The surface this binder covers is mostly helical, with patches of glycine, alanine and leucine lying among charged side chains, several of them arginines. It belongs to a DUF222 domain-containing protein from Nocardioidaceae, and the binder is a 68-residue minibinder that meets it with strands, a loop and a helix. However plausible they look, all structures and binding effects here are computed, not measured.

Target sequence: MTRSLPSVRRADVLRSVVEVLDRRLDGVLPQDVRGLDQAFADDLDLLGALTLRWHARLGAQLDRALDVPVADRPRAVSLAWATTAEQMRGVRRLLDREAEHPRSAEVRRLLERSTAAEHGLLARAAGVPLASVNGRTLLAEGRALVRPALADRIRALVPA

Starting binder sequence: MKRKVKLSEDVSVDLEREGDIVFAKIYLEGEKEPIHLPLPLDDMIEFDLRHVLEEEQAKEVVKVIKSM

Modelled complex:
Amino acid sequence: MTRSLPSVRRADVLRSVVEVLDRRLDGVLPQDVRGLDQAFADDLDLLGALTLRWHARLGAQLDRALDVPVADRPRAVSLAWATTAEQMRGVRRLLDREAEHPRSAEVRRLLERSTAAEHGLLARAAGVPLASVNGRTLLAEGRALVRPALADRIRALVPA
Amino acid sequence: MKRKVKLSEDVSVDLEREGDIVFAKIYLEGEKEPIHLPLPLDDMIEFDLRHVLEEEQAKEVVKVIKSM
């Protein structure tokens, strides 16, 4: 038995999925990435990996927000969320579309618990109580801070 | 409540429970930053951990979490 070369292959395939999502910005889980079937057992496995990647990047951004004074942390946390969403536009769009129209009950549960966990993560980083309303408010403010993608800005200027 | 779990020479996990969520920081050899993973206390914790950890390592972390 060898230590996992599949995790290296899995990470490469996941990176390719993220690149396709960022290029297409259509909120659709790619089916045409090389190695998908070897790296991931099913769509639930792949979507689980994408939520983990989202939370890992968000967590890194939230660590930076801890450098600000406590009174400013709620705003810094919401900005960290927005920054993460701008860095991972394709993943965010996919996860949002799936949460609105889950392809299965298992995916619905995955995304509902991912969102609940995220509310906790945001509230903890902001130094406020973990009640779900606090995390939900921080997330909503983060969404309002997200700047439109360049392609969306160009579309607004040109096509009528 | 906080716990630290050494799973192997290359892998360790810091766990902090607050209410119904455990906040994990997973340290992997060769990685500059830990992986942050918020883990709701439910039956999908092992599923989440398996994205980063080997099966037996994930089960060990679940056992520690259940003791918290």

## Round 1: H51→Y

Does H51→Y, in the binder's first helix, weaken or strengthen binding? It is predicted to weaken it greatly. Histidine rests against target G48, A49 and L52, whereas the tyrosine design has no reliable placement on the target. The larger ring may not fit where the two helices come so close.

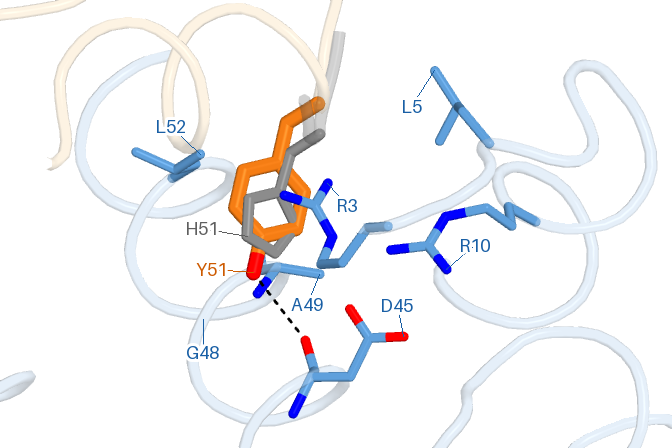
H51→Y, with the old side chain gray, the new one orange, and target residues including G48, A49 and L52 blue. In every panel, a dashed line is a polar contact in that particular model; the text counts only contacts that most of the models share.

## Round 2: E54→D

Is it true that E54→D would favor binding over the starting design? No, predicted binding is about the same, and the change is not kept. Neither acid at this loop position makes a lasting contact with the target. A salt bridge appears between binder E33 and target R64, without evident benefit.

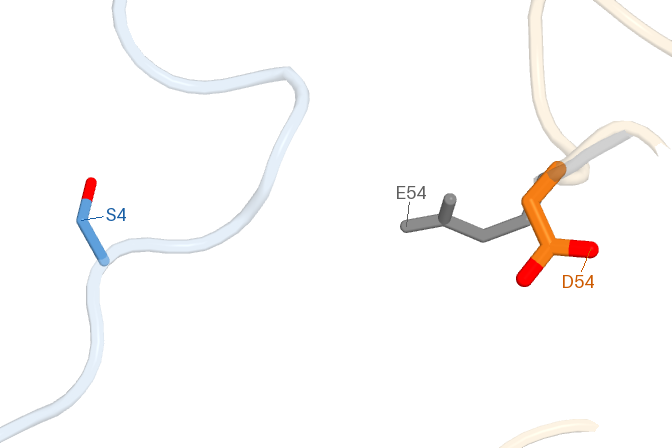
E54→D, shown with target S4.

## Round 3: D48→L

Which direction does affinity move with D48→L? Sharply downward, by prediction. From the binder's first helix, D48 forms a salt bridge with target R113, while leucine only grazes target T51, L52 and L110. Such light contact probably cannot replace a pair of opposite charges.

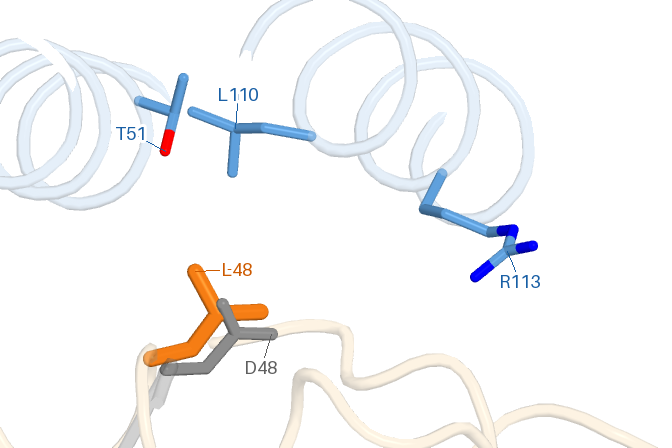
D48→L, with target T51, L110 and R113.

## Round 4: H36→F and P38→N

What do H36→F and P38→N together do to binding? They severely impair predicted binding. In the binder's fourth strand, H36 lies against target G59 and hydrogen-bonds to D63, while binder P38 sits on target H55 and A117. The altered design cannot be placed with confidence, and neither change can be blamed separately.

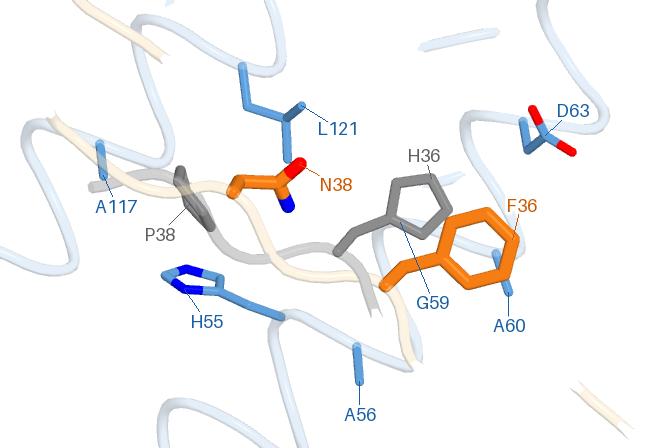
H36→F and P38→N, with target H55, G59, D63 and A117.

## Round 5: F47→V

Does F47→V undermine what the best design so far does well? Yes, it is expected to bind less well. The phenylalanine ring, on the binder's first helix, covers target L44, D45 and G48. Valine holds no consistent contact there, probably because it is too short to reach.

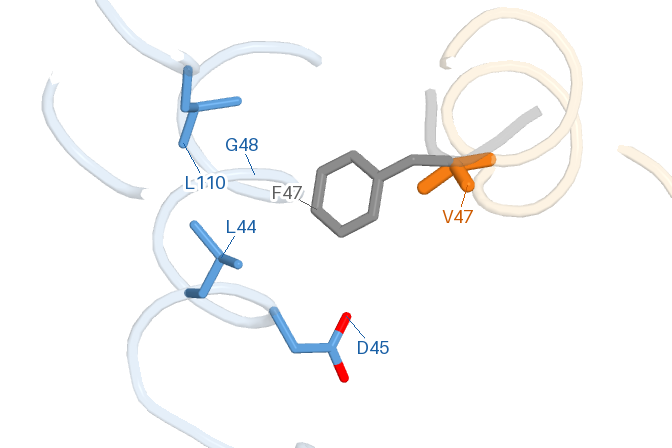
F47→V, with target L44, D45 and G48.

## Round 6: E16→K and P38→L

Which way does binding move with E16→K and P38→L? Steeply downward in the prediction. Binder E16 normally pairs with target R124, and binder P38 nestles against target H55 and A117, but no dependable arrangement emerges for the variant. Lysine could repel the arginine and leucine could crowd the proline's site, though this round cannot separate the two.

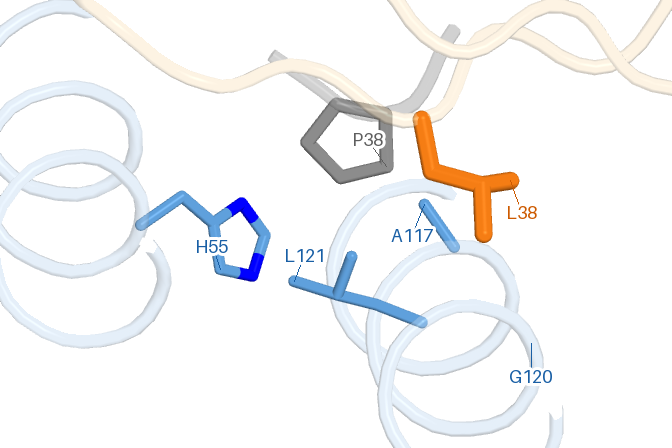
P38→L, with target H55, A117 and L121.

## Round 7: I21→Y

Does I21→Y strengthen or weaken binding? It weakens modelled binding considerably. Isoleucine, in the binder's third strand, only brushes target A116, A117 and G120. Tyrosine presses against all three and hydrogen-bonds to the backbone of A116, so the contacts do not explain the loss.

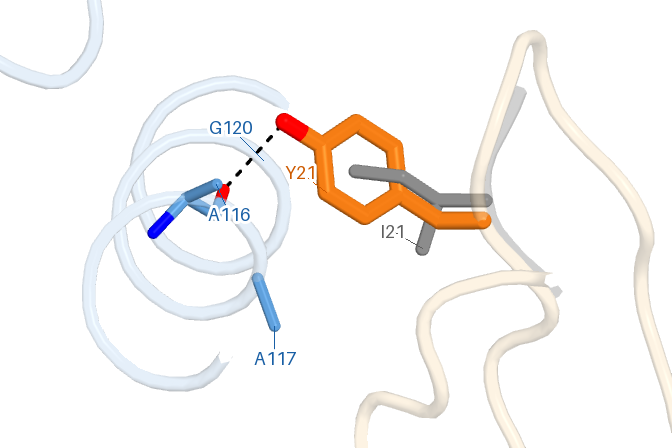
I21→Y, with target A116, A117 and G120.

## Round 8: H36→R

Is it true that H36→R would favor binding? Yes, predicted binding improves, and this becomes the best design so far. Arginine keeps histidine's contact with target G59, lies along target D63 and replaces the hydrogen bond to that acid with a salt bridge. A full positive charge plausibly suits the site better. Nearby, binder L37 gains contact with target H55, and binder P38 with target L121.

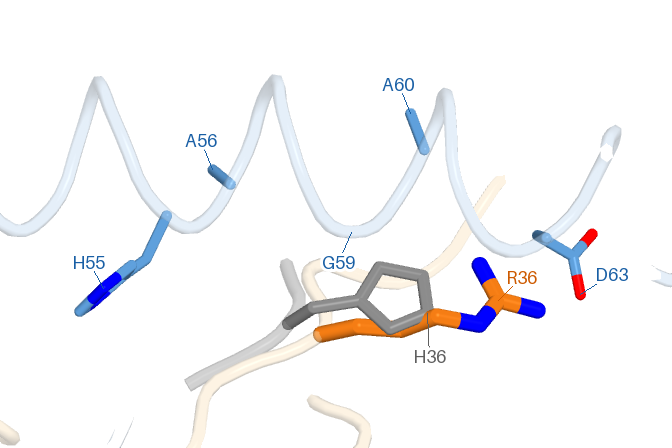
H36→R, with target H55, G59 and D63.

## Round 9: D48→Y

Where does affinity go when D48→Y is added to the R36 design? It is predicted to fall a long way. Tyrosine lacks the charge that pairs aspartate with target R113 and is much bulkier. Either could matter, but the modelled complex is too uncertain to show new contacts.

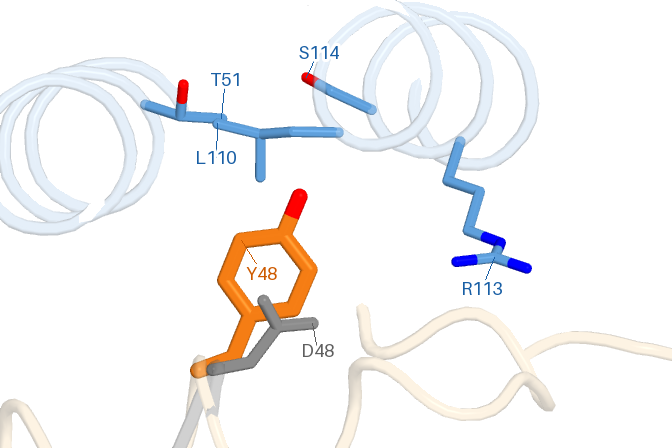
D48→Y, with target T51, L110, R113 and S114.

## Round 10: D48→M

What does D48→M do to binding? It greatly impairs computed binding. The acid facing target R113 is gone, and the binder again finds no trustworthy position. Since flexible methionine fares poorly alongside leucine and tyrosine, the missing charge is a likelier cause than any one shape.

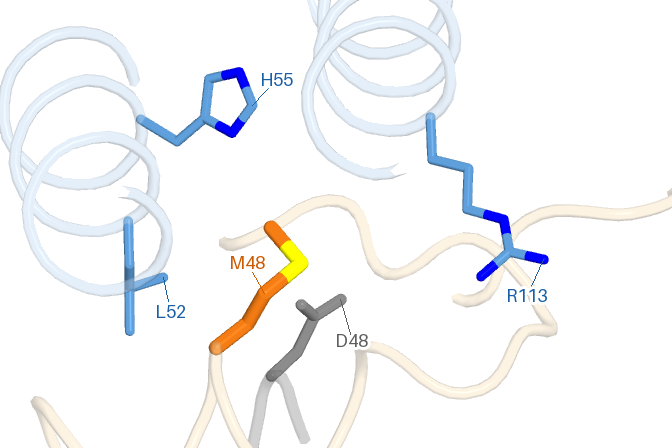
D48→M, with target L52, H55 and R113.

## Round 11: I45→A

Does I45→A undermine the best design so far? Yes, predicted binding declines. Both residues merely skim target R113, although elsewhere binder L37 loses touch with target H55. Direct contacts say little here, and the larger side chain may instead help to seat the binder's first helix.

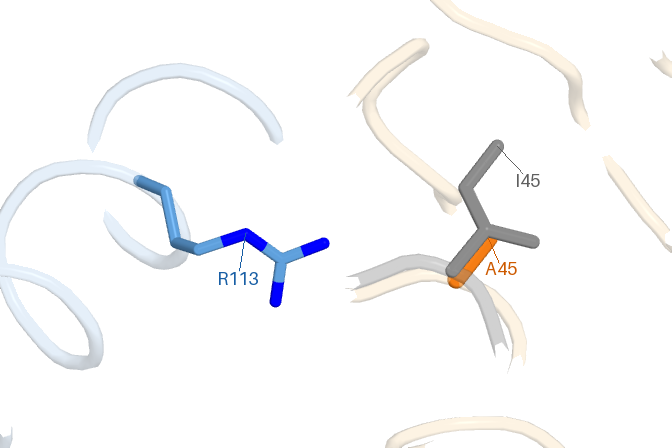
I45→A, shown with target R113.

## Round 12: E18→D and D48→S

Which direction does binding take with E18→D and D48→S? Far downward, as modelled. The shorter acid at binder position 18 still meets target L130 but loses the salt bridge to R124. Serine at 48 touches target L52 and gives up the bridge to R113. Two charge pairs vanish together, so the share of each is unknown.

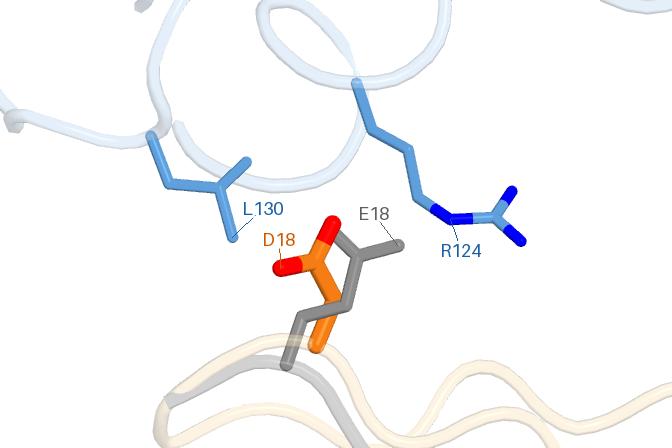
E18→D, with target R124 and L130.

## Round 13: I21→L and I45→V

Do I21→L and I45→V weaken or strengthen binding? They strengthen predicted binding, and both join R36 in the best design so far. Leucine settles onto target A117 and G120, which isoleucine only brushes, while valine stays at the fringe of target R113. Leucine's different branching may fit this flat patch better, but neither change is tested alone.

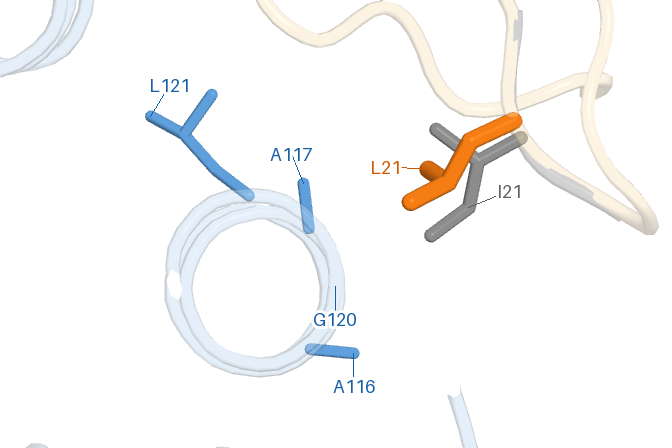
I21→L, with target A116, A117, G120 and L121.

## Round 14: V45→W

Is it true that V45→W would favor binding? No, it is predicted to disfavor it strongly. Valine's faint contact with target R113 gives way to no regular contact at all, which hardly explains so large a drop. Together with the alanine result, this suggests that the binder needs a medium-sized side chain here.

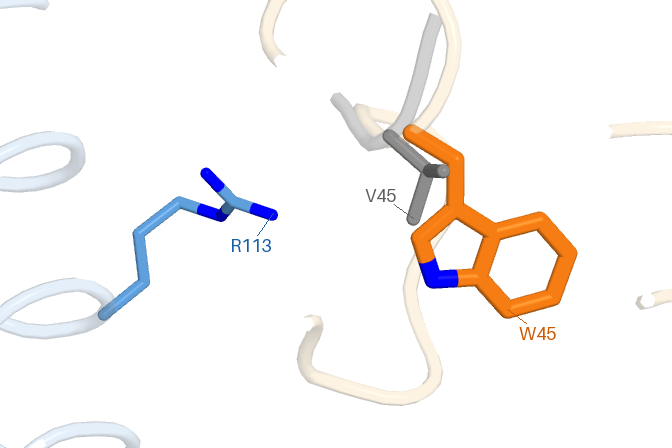
V45→W, shown with target R113.

## Round 15: D48→F and H51→Q

Which way does affinity move with D48→F and H51→Q? Computed affinity drops steeply. Phenylalanine reaches target L110 and S114 but forfeits the salt bridge to R113. Glutamine keeps histidine's hydrogen bond to target R10 and its contacts with G48 and L52, and bonds to the A49 backbone, but leaves D45. The lost charge fits earlier rounds, though glutamine may contribute too.

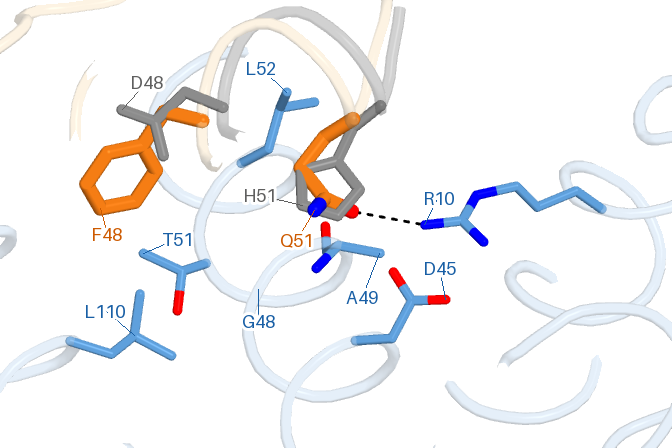
D48→F and H51→Q, with target R10, G48, A49, L52 and L110.

## Round 16: M44→R

What does M44→R do to binding? It is expected to impair it badly. Both side chains lie against target R113, but arginine brings a like charge to that contact, which is probably unfavorable. Binder F47 also loses its hold on target L44 and G48, suggesting a disturbance further along the binder's helix.

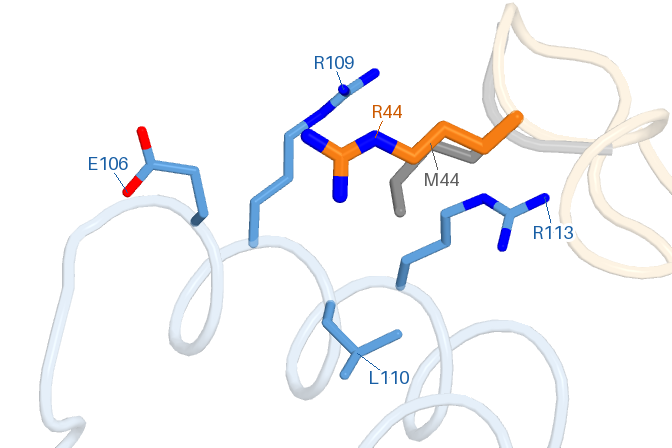
M44→R, with target E106, R109, L110 and R113.

## Round 17: R36→K

Does R36→K undermine the best design so far? No, it keeps pace in predicted binding, though R36 is retained. Lysine loses the contact with target G59 yet preserves the salt bridge to D63. Positive charge therefore seems to matter more here than the exact shape carrying it.

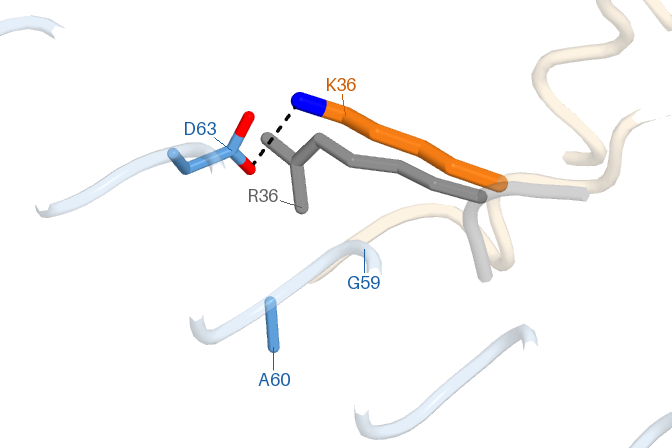
R36→K, with target G59, A60 and D63.

## Round 18: F23→L

Which direction does binding move with F23→L? Strongly downward, by prediction. Phenylalanine in the binder's third strand spans target G120, L121 and R124, whereas leucine reaches only R124. Binder L37 also parts from target H55 and A56. A broad ring probably fills the space above the glycine better than leucine can.

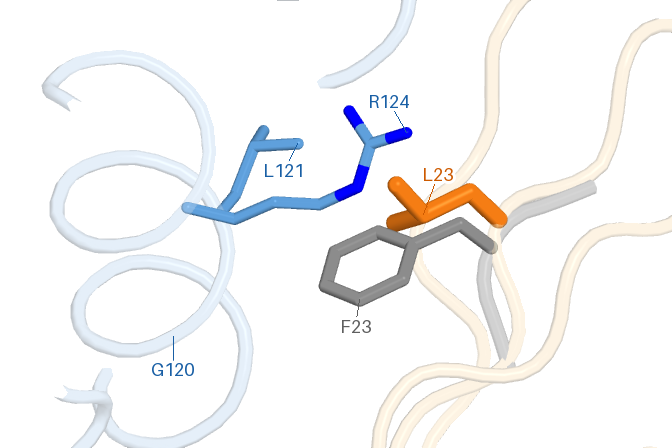
F23→L, with target G120, L121 and R124.

## Round 19: R36→Y and E60→Q

Do R36→Y and E60→Q weaken or strengthen binding? They weaken modelled binding. Tyrosine covers target G59, A60 and D63 but offers D63 a hydrogen bond in place of a salt bridge, and binder L37 slips off target H55 and A56. Binder position 60 has no stable target contact either way, so the lost charge at 36 is the likelier cause, though unproven.

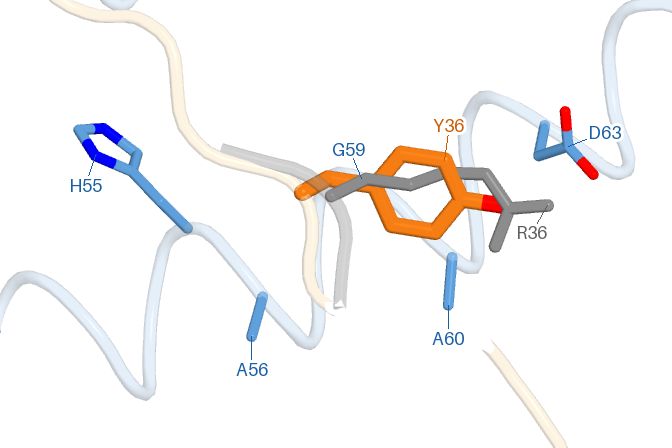
R36→Y, with target G59, A60 and D63.

## The resulting design

Which design comes out best overall? It is the one from round 13, carrying I21→L, H36→R and I45→V. It is predicted to bind far better than the starting design, and its interface is modelled with confidence.

Final binder sequence: MKRKVKLSEDVSVDLEREGDLVFAKIYLEGEKEPIRLPLPLDDMVEFDLRHVLEEEQAKEVVKVIKSM

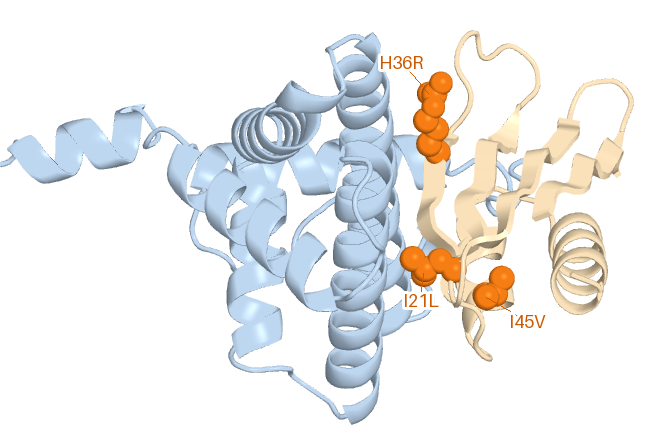
The whole final complex, with the target pale blue, the binder pale orange, and the changed side chains L21, R36 and V45 as orange spheres.

What does this target want from a binder? The predictions favor matching its charges, with aspartate at binder position 48 for target R113 and arginine or lysine at binder position 36 for target D63. The best design also pairs binder E16 and E18 with target R124, and binder D42 with target R113, although none of those acids is tested alone.

Between the charges, the predictions favor close-fitting side chains over the target's glycine and alanine patches. On the binder, that means phenylalanine at 23 and 47 and histidine at 51, with leucine at 21 and proline at 38 supported only by paired changes. They also favor methionine over arginine at 44, and a medium, branched residue such as valine or isoleucine at 45.

The changes to avoid, on these predictions, are removing the acid at 48, placing a positive charge against target R113, shrinking either phenylalanine, trimming position 45 to alanine, and putting a large aromatic ring at binder positions 21, 45 or 51.